Q: What are the target and the starting design?

A: The target is a phosphopantetheine binding protein from Streptomycetaceae, possibly just one domain of it. The binder is an antibody Fv. Every structure here is computed, and every change in binding is a prediction rather than a measurement.

Q: These are the sequences.

Target: MTAPMSSGPTLQEFTALCADILGVPELAPESNFFDEGGDSISAARLAVELDERWELQIDMFEIFTAANIHELHSGMSEALSVE

Starting Fv: VH: EVQLVESGGGLVQPGGSLRLSCAASGFTISSAVIHWVRQAPGKGLEWVAYIAPERGETSYADSVKGRFTISADTSKNTAYLQMNSLRAEDTAVYYCARTLIGSSWVMDYWGQGTLVTVSS VL: DIQMTQSPSSLSASVGDRVTITCRASQSIAFSLAWYQQKPGKAPKLLIYSASKLGSGVPSRFSGSRSGTDFTLTISSLQPEDFATYYCQQYLIAPFTFGQGTKVEIK

Structure prediction before any mutation:
């Protein structure tokens, strides 16, 4: 199967994905997705990308309410481990 | 107990205005998203607008942009829908509904609805 | 806007029947799909969220599933209280569009 065996993005991969979607060169994991220029369209793209690449079920509400990218990733990683 | 109570509906002439209220109890609207959804007589559901008071974000259906304004007064725990330049096709029962933090963006509690009739 | 195409528009069924209602999204909505039940003169009630998760207090005879952009609501054994109109809704991106509804009537 793919590496890693955990079937999800690392924090670095996730942060890079967020940066790519937002069209910024880089992003701190402590940054809030919407403070850095995110909107409902970019949040929807993030949800679709996670579903398509890792089959992750992240709700738009979770994206809207996470304090920062690190917190959003942590919640997502916990959901994967419960599997 | 979570409740949403709509008020302000009534009969109005085309081109007129109405302001609908959605009074919330059992939760704080500043930590929720409030939606308006309407249903014309004998027809299906149509999403109208939302407000997320914490971030001040609003969004509108194309059919109402420029004519309707959603707002919230967190001190009164109430959301509003200001409807201007009303048309016959705006005739509907208007529901308010909420999505709470930690839930899906799904509308888990709905009010009873208030009827708006636009007729000459 | 994401269009939600629901079928059938209506159906007739008997108590005890297995009923299936489908909903197709015009583009990917991931799992951001809800099903609502509405009885005449009443506000809609949440049945299913996240495509397959039961809402609070919803009987287990209701279930939801997803295949790509095709979503299905199933009632495994129709009960008298299930005669109603059912709506799907995408909630990925505003406008949060609904399907046109499916009226389930007694045969």
């Amino acid at each position: 199967m793919t590496a890693p065996m955990s079937s999800g993005p690392t924090l670095q991969e996730f942060t890079a994905l967020c940066a790519d979607i937002l069209g910024v060169p880089e992003l701190a994991p402590e940054s809030n997705f919407f403070d850095e220029g995110g909107d409902s369209i970019s949040a929807a793209r993030l949800a679709v990308e996670l579903d398509e690449r890792w089959e992750l079920q992240i709700d738009m509400f979770e994206i809207f309410t996470a304090a920062n990218i690190h917190e959003l990733h942590s919640g997502m990683s916990e959901a994967l481990s419960v599997e | 107990e979570v409740q949403l109570v709509e008020s302000g509906g009534g009969l109005v002439q085309p081109g007129g205005s109405l302001r609908l209220s959605c009074a919330a109890s059992g939760f704080t609207i500043s930590s929720a998203v409030i939606h308006w959804v309407r249903q014309a007589p004998g027809k299906g559901l149509e999403w109208v607008a939302y407000i997320a008071p914490e971030r001040g974000e609003t969004s509108y259906a194309d059919s109402v942009k420029g004519r309707f304004t959603i707002s919230a007064d967190t001190s009164k725990n109430t959301a509003y829908l200001q409807m201007n330049s009303l048309r016959a096709e705006d005739t509907a029962v208007y529901y308010c509904a909420r999505t709470l933090i930690g839930s899906s963006w799904v509308m888990d509690y709905w009010g009873q609805g208030t009827l708006v009739t636009v007729s000459s | 806007d994401i269009q939600m195409t629901q079928s059938p528009s209506s159906l007739s069924a008997s108590v005890g029947d297995r009923v299936t209602i489908t909903c197709r999204a015009s583009q990917s909505i991931a799992f951001s799909l809800a099903w609502y039940q509405q009885k005449p003169g009443k506000a809609p009630k949440l049945l299913i969220y996240s495509a397959s998760k039961l809402g609070s207090g919803v009987p287990s005879r209701f279930s939801g599933s997803r295949s790509g952009t095709d979503f299905t609501l199933t009632i495994s054994s129709l009960q008298p209280e299930d005669f109603a109109t059912y709506y799907c809704q995408q909630y990925l991106i505003a406008p949060f569009t609904f399907g046109q509804g499916t009226k389930v009537e007694i045969k």

How does the antibody sit?

A: Numbering is sequential along each chain; H: and L: mark the heavy and light chains, and target residues have no prefix. CDR-H3 covers Asp59 and the helical residues Phe61, Phe64 and Thr65, with CDR-H2 alongside. CDR-L3 rests on Ile41, Ala44 and Met60. CDR-L1 spans Asp51 and the loop around Gln57, while L:Arg66, in the framework, forms a salt bridge with Asp51.

Q: What does H:L100K + H:I101L + H:S104T do? In CDR-H3, H:Leu100 grazes Phe61, H:Ile101 packs against Phe61 and Thr65, and H:Ser104 hydrogen-bonds to Asp59.

A: The modelled interface deteriorates, and no reliable pose emerges. A charge near Phe61 may be unwelcome, but the three mutations cannot be separated.

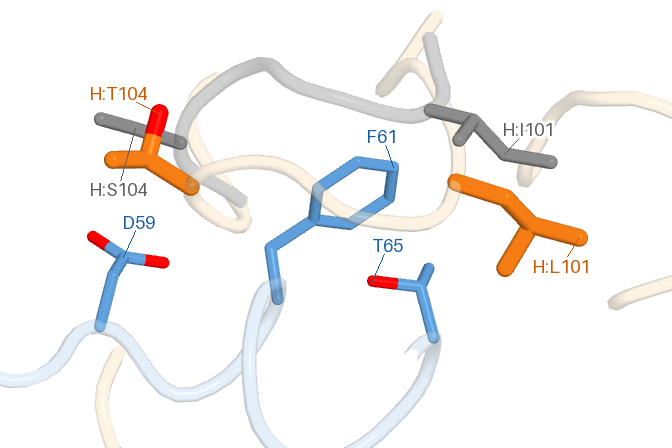
H:S104T and H:I101L overlaid on the template's pose near Asp59, Phe61 and Thr65, with old side chains gray, new ones orange and target residues blue. These views use one predicted model apiece and draw its polar contacts as dashes; the text goes by what most predictions agree on, which may be fewer bonds.

Q: And H:L100F + H:S104E + L:L92G? Besides those two heavy-chain positions, this changes L:Leu92, which lies against Ala44 and Met60.

A: Predicted affinity decreases, with the pose uncertain. Glycine removes a hydrophobic side chain, and glutamate could repel Asp59.

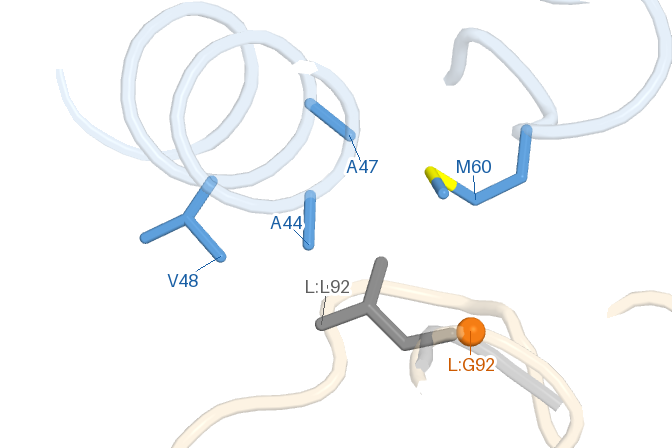
L:L92G overlaid on the template's pose, beside Ala44, Ala47, Val48 and Met60.

Q: H:Y50P + H:S103N + L:S28W + L:Y91W alters four light contacts: H:Tyr50 with Phe64, H:Ser103 with Asp59 and Phe61, L:Ser28 with Val48 and Glu52, and L:Tyr91 with Asp59 and Met60. What follows?

A: This mutant is less likely to bind, by the model, and has no dependable placement. Proline could distort the start of CDR-H2, and the tryptophans may lack room.

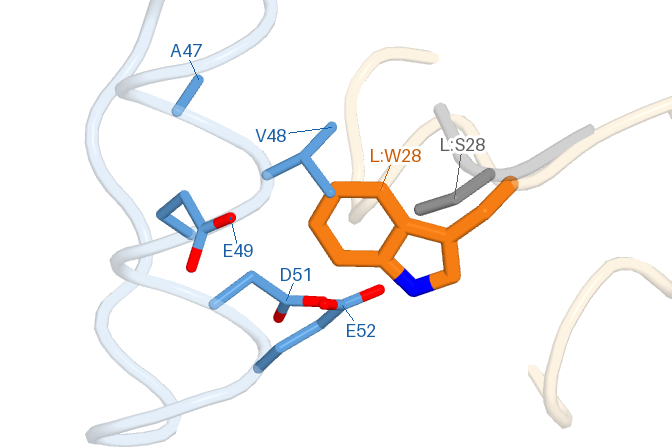
L:S28W overlaid on the template's pose, near Val48, Asp51 and Glu52.

Q: What about H:L100E + H:S104G + H:W105E + L:F31Y? H:Leu100 and H:Ser104 sit as before. H:Trp105 packs on Phe61 and Phe64, its backbone bonding to Asp59, and L:Phe31 lies along Gln57, Ile58 and Asp59.

A: Predicted affinity is essentially unchanged, so the template stays. Neither glutamate makes steady contact, H:Gly104 only brushes Asp59, L:Tyr31 packs on Asp51 and Gln57, and L:Leu92 loses Met60. The contacts do not explain why these losses cost so little.

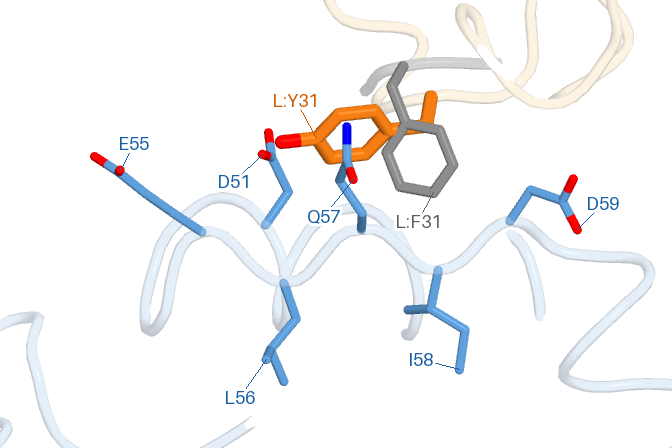
L:F31Y beside Asp51, Gln57, Ile58 and Asp59.

Q: How does H:S103H + H:W105K + L:I93M fare? It replaces the serine grazing Asp59 and Phe61, the tryptophan on the two phenylalanines, and L:Ile93, which touches Ile41 and Ala44.

A: By the model, it is less likely to bind. No trustworthy pose shows why, and losing the tryptophan is an incomplete explanation, since the previous mutant tolerates that.

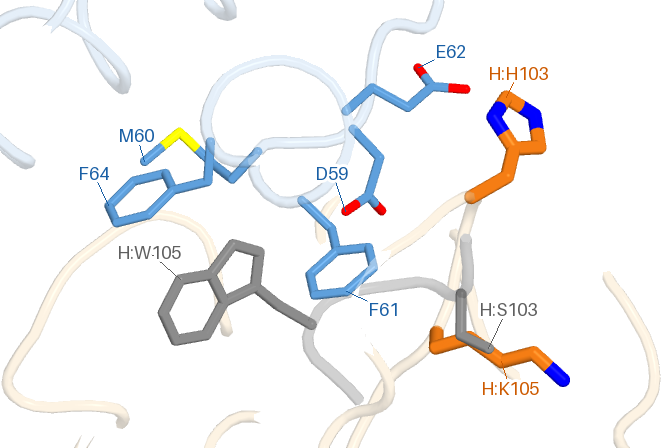
H:W105K and H:S103H overlaid on the template's pose, near Asp59, Phe61 and Phe64.

Q: Consider H:R55Y + H:G102A + L:L92N + L:I93L. H:Arg55 hydrogen-bonds to Asn32, H:Gly102 skims Phe61, and the CDR-L3 pair covers Ile41, Ala44 and Met60.

A: The modelled interface deteriorates, leaving the placement in doubt. Polar asparagine may be a poor match for Ala44 and Met60, though any of the four could contribute.

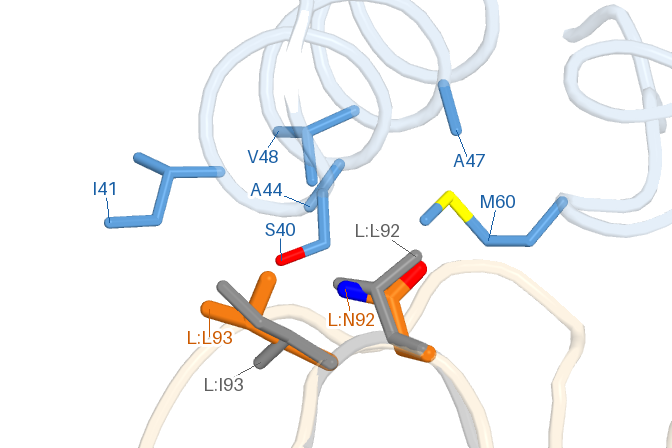
L:L92N and L:I93L overlaid on the template's pose, near Ile41, Ala44 and Met60.

Q: What happens with H:R55K + H:T99V + L:L92M? The original residues contact Asn32, Phe61, and Ala44 with Met60, respectively.

A: Predicted affinity decreases, again without a convincing pose. These swaps keep roughly the same size or character, so exact shape and hydrogen bonding may matter.

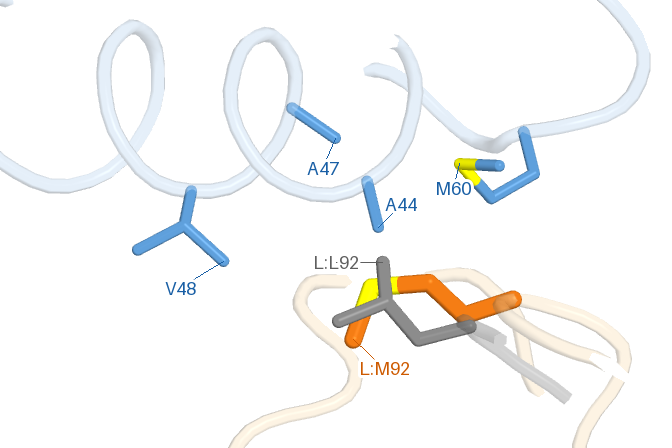
L:L92M with Ala44, Ala47, Val48 and Met60.

Q: H:S104T + H:W105F + L:F31Y + L:L92F changes both residues bonding to Asp59, the ring along the Gln57 loop, and the leucine on Ala44 and Met60. What is the result?

A: The model makes it less likely to bind and cannot place it firmly. Every mutant so far that replaces L:Leu92 loses a reliable pose, which suggests leucine fits particularly well.

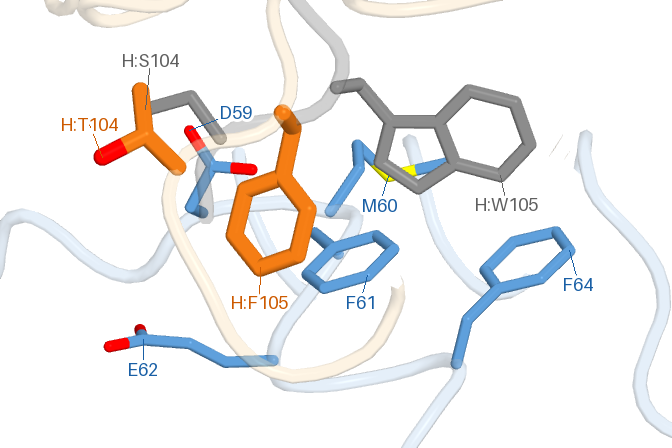
H:W105F and H:S104T overlaid on the template's pose, near Asp59, Phe61 and Phe64.

Q: And H:A52F + H:T99N + H:S104T + H:W105F? H:Ala52 in CDR-H2 has no steady contact, H:Thr99 packs on Phe61, and the other two bond to Asp59, with the tryptophan also covering Phe61 and Phe64.

A: The modelled interface improves greatly, and this becomes the template. H:Phe52 reaches Phe61 and Thr65, while H:Phe105 keeps both aromatic partners. H:Asn99 and H:Thr104 touch only lightly, and the hydrogen bonds to Asp59 disappear. Extra aromatic packing around Phe61 is a plausible cause, although no mutation is isolated.

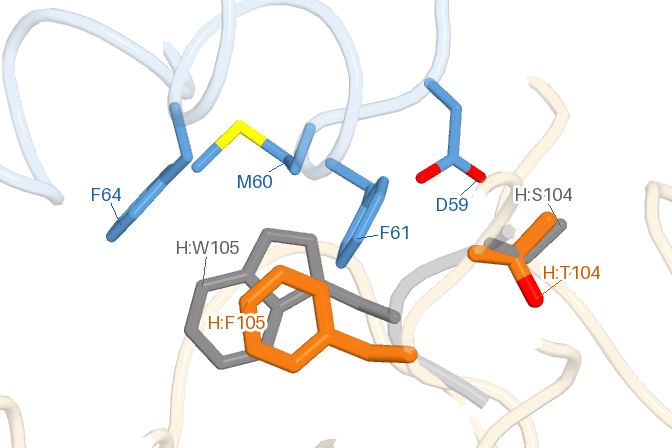
H:W105F and H:S104T beside Asp59, Met60, Phe61 and Phe64.

Q: What does H:R55Y + H:E57I + H:G102I do to this template? H:Arg55 now bonds to the backbone of Phe64, H:Glu57 packs on Phe64, and H:Gly102 skims Phe61.

A: Predicted affinity decreases. H:Tyr55 rests on Thr65 without the hydrogen bond, H:Ile57 still meets Phe64, and H:Ile102 finds no steady partner. The added hydrophobic bulk apparently fails to replace arginine's bond.

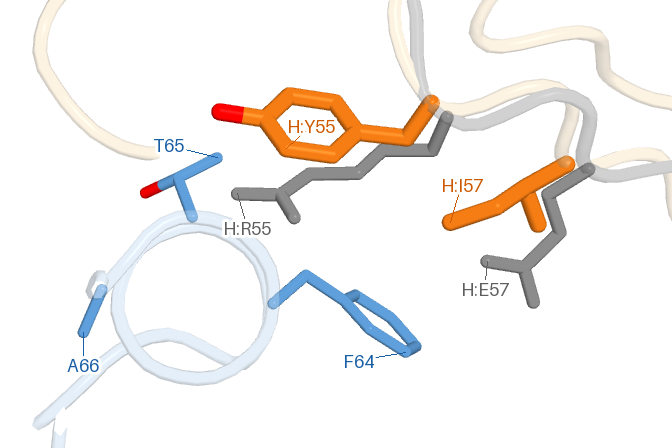
H:R55Y and H:E57I beside Phe64, Thr65 and Ala66.

Q: Take H:S103N + H:F105A + L:S28G + L:K53P. H:Ser103 brushes Asp59 and Phe61, H:Phe105 packs on Phe61 and Phe64, L:Ser28 now rests on Val48, and L:Lys53 in CDR-L2 grazes Gln57.

A: The modelled interface deteriorates sharply. H:Ala105 contacts only Asp59, with a backbone hydrogen bond, and the other new residues touch little or nothing. H:Phe52 loses Phe61 and L:Leu92 loses Met60. H:Val33 and H:Tyr50 gain Phe61, and H:Ile101 gains Thr65, but this seems a poor substitute for the aromatic cluster.

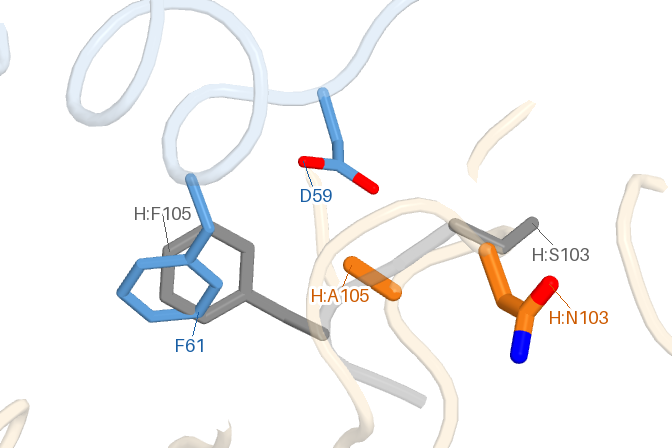
H:F105A and H:S103N near Asp59 and Phe61, with the template overlaid on the new pose.

Q: How about H:R55G + H:F105V + L:S28T + L:K53R? The heavy-chain residues hold Phe64 and Phe61; the light-chain ones meet Val48 and, faintly, Gln57.

A: It is far less likely to bind, by the model. The pose shifts, and H:Gly55 and H:Val105 make no steady contact, while L:Thr28 and L:Arg53 keep their partners. H:Val33 and H:Tyr50 move onto Phe61, and Met60 passes from L:Leu92 to L:Phe96. Removing two holds on Phe64 probably explains much of the loss.

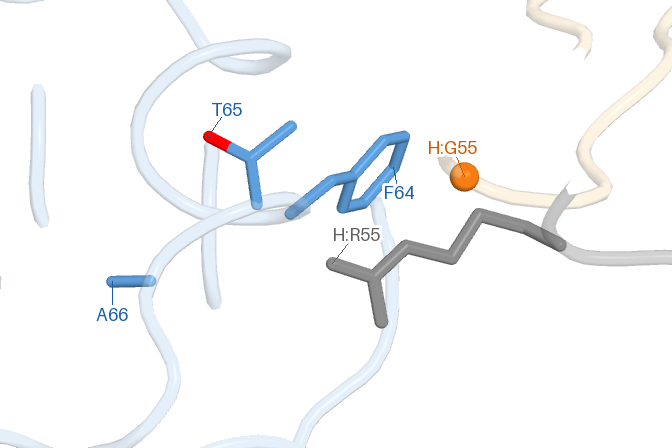
H:R55G beside Phe64, Thr65 and Ala66.

Q: What comes of H:S103P + L:F31L + L:S50K? H:Ser103 skims Asp59 and Phe61, L:Phe31 packs on Asp51 and Gln57 in this template, and L:Ser50 brushes Gln57.

A: Predicted affinity decreases steeply, and no credible pose remains. Proline might bend CDR-H3, or lysine might crowd Gln57, but there are no contacts to confirm either.

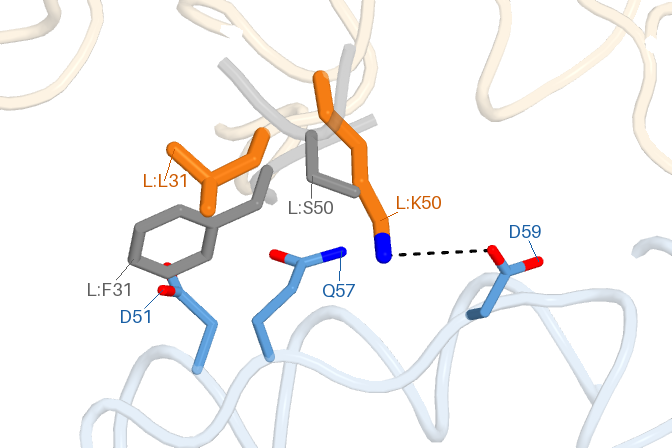
L:F31L and L:S50K with Asp51, Gln57 and Asp59.

Q: And H:G102P + H:F105Y + L:S50T? The glycine grazes Phe61, the phenylalanine sits on Phe61 and Phe64, and the serine grazes Gln57.

A: The modelled interface deteriorates greatly. H:Pro102 and L:Thr50 retain the faint contacts, but H:Tyr105 has no steady partner. Its hydroxyl may suit the hydrophobic patch poorly, or proline may reshape the loop that presents it.

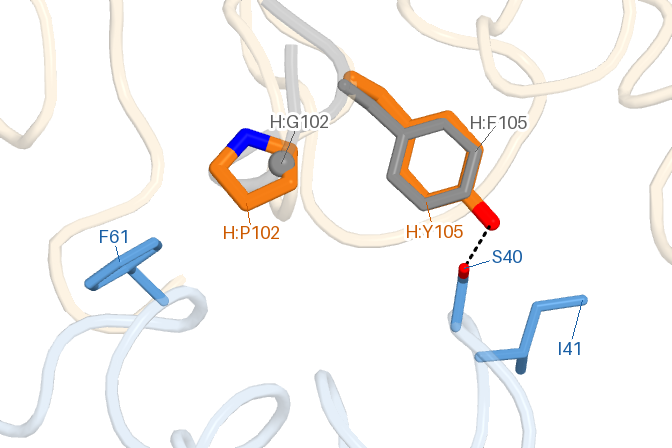
H:F105Y and H:G102P near Ser40, Ile41 and Phe61, with the template overlaid on the new pose.

Q: H:G102A + H:S103T + L:F31Y enlarges two residues skirting Phe61, along with the ring on Asp51 and Gln57. What does the model say?

A: Binding becomes much less likely in the model. H:Ala102 brushes Asp59 and Phe61, H:Thr103 packs on Asp59, and L:Tyr31 keeps only Gln57. H:Phe52 loses Phe61, and H:Arg55 loses its bond to Phe64. Extra bulk in CDR-H3 may displace CDR-H2; every mutant replacing H:Gly102 has fared worse.

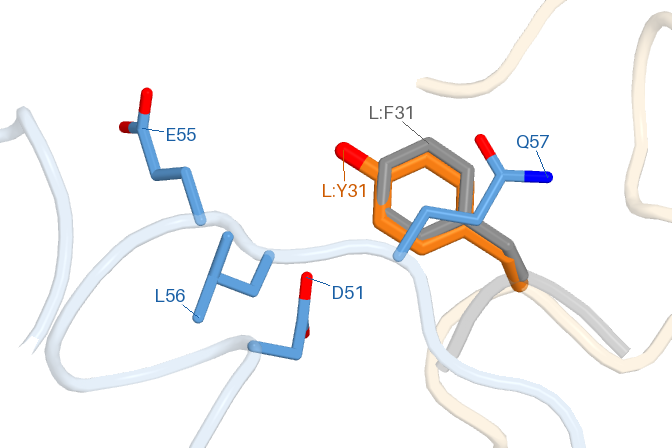
L:F31Y near Asp51, Glu55, Leu56 and Gln57.

Q: What about H:R55L + H:N99V + H:S103I + L:L92F? These replace the bond to Phe64, two light contacts around Phe61, and the packing on Ala44 and Met60.

A: There is a large decrease in predicted affinity, with the pose unresolved. That fits the earlier losses with H:Arg55 and L:Leu92 replaced, without singling out either.

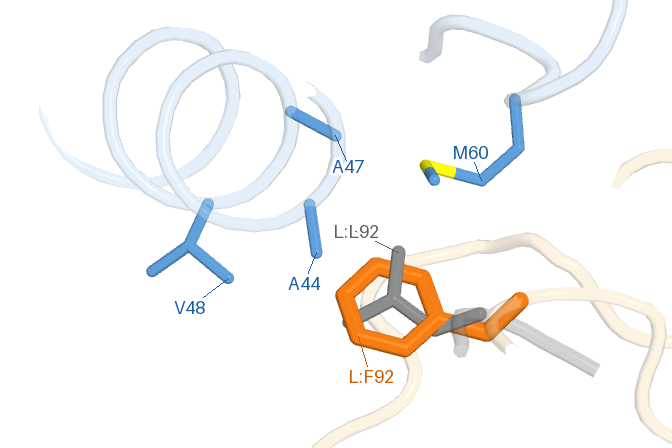
L:L92F with Ala44, Ala47, Val48 and Met60.

Q: How does H:E57S + H:S103G + L:S28R + L:A30P do? H:Glu57 packs on Phe64, H:Ser103 brushes Asp59 and Phe61, L:Ser28 meets Val48, and L:Ala30 meets Asp51.

A: By the model, it is far less likely to bind. Yet L:Arg28 forms salt bridges with Asp51 and Glu52, L:Pro30 packs on Val48 and Asp51, and H:Phe105 gains Met60. H:Ser57 and H:Gly103 touch only lightly. Weaker packing on Phe64 may contribute, but the contacts hardly explain so large a loss.

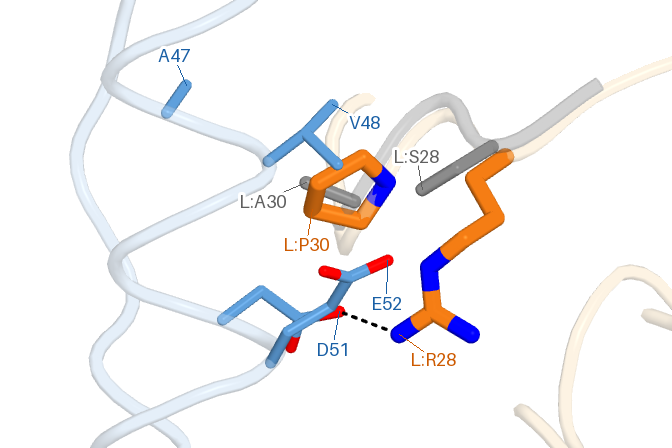
L:S28R and L:A30P beside Val48, Asp51 and Glu52.

Q: And H:S103K + L:F31S + L:I93L? H:Ser103 brushes Asp59 and Phe61, L:Phe31 lies on Asp51 and Gln57, and L:Ile93 on Ile41 and Ala44.

A: Predicted affinity increases, and this becomes the template. L:Ser31 makes backbone and side-chain hydrogen bonds with Gln57, L:Leu93 adds Ser40 to its packing, and H:Phe105 gains Met60. H:Lys103 only grazes Asp59, Phe61 and Glu62, though its charge may complement the acids. Serine plausibly suits the polar loop, but the three mutations share the credit.

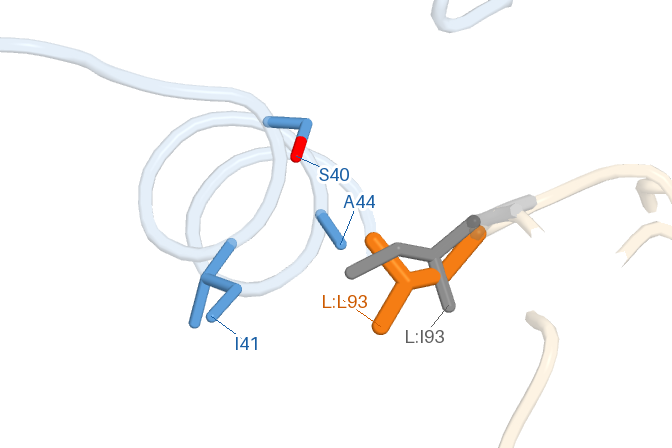
L:I93L against Ser40, Ile41 and Ala44.

Q: Which design is best overall?

A: That last template, carrying H:A52F + H:T99N + H:S103K + H:S104T + H:W105F + L:F31S + L:I93L. Its modelled interface is confidently placed and far better than the starting one, and H:Thr104 now hydrogen-bonds to Asp59.

Final Fv: VH: EVQLVESGGGLVQPGGSLRLSCAASGFTISSAVIHWVRQAPGKGLEWVAYIFPERGETSYADSVKGRFTISADTSKNTAYLQMNSLRAEDTAVYYCARNLIGKTFVMDYWGQGTLVTVSS VL: DIQMTQSPSSLSASVGDRVTITCRASQSIASSLAWYQQKPGKAPKLLIYSASKLGSGVPSRFSGSRSGTDFTLTISSLQPEDFATYYCQQYLLAPFTFGQGTKVEIK

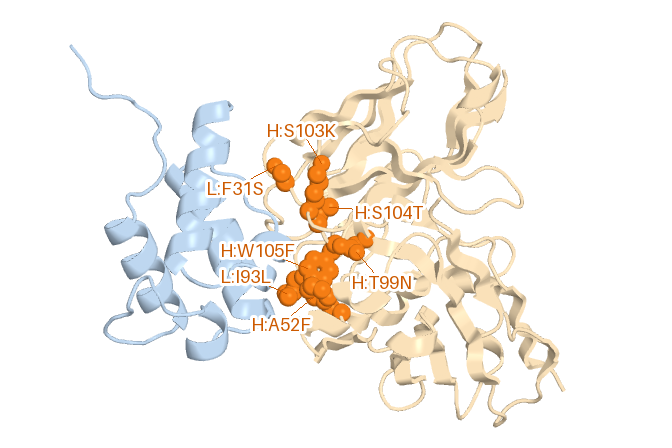
The final complex, with the target pale blue, the binder pale orange and side chains differing from the start as orange spheres.

Q: What does this target want from a binder?

A: The predictions favor aromatic packing on Met60, Phe61, Phe64 and Thr65, supplied by H:Phe52 and H:Phe105, with H:Arg55 bonding to the Phe64 backbone and H:Glu57 packing alongside. They favor leucines at L:92 and L:93 against Ile41, Ala44 and Met60. The polar edge takes small hydrogen-bonding residues, L:Ser31 for Gln57 and H:Thr104 for Asp59, while L:Arg66 pairs with Asp51.

They disfavor replacing L:Leu92, H:Arg55 or H:Gly102, introducing prolines in or beside the loops, and exchanging H:Phe105 for alanine, valine or tyrosine once the aromatic cluster is in place. Extra salt bridges do not guarantee a predicted gain. Because every mutant combines several mutations, each preference remains an inference.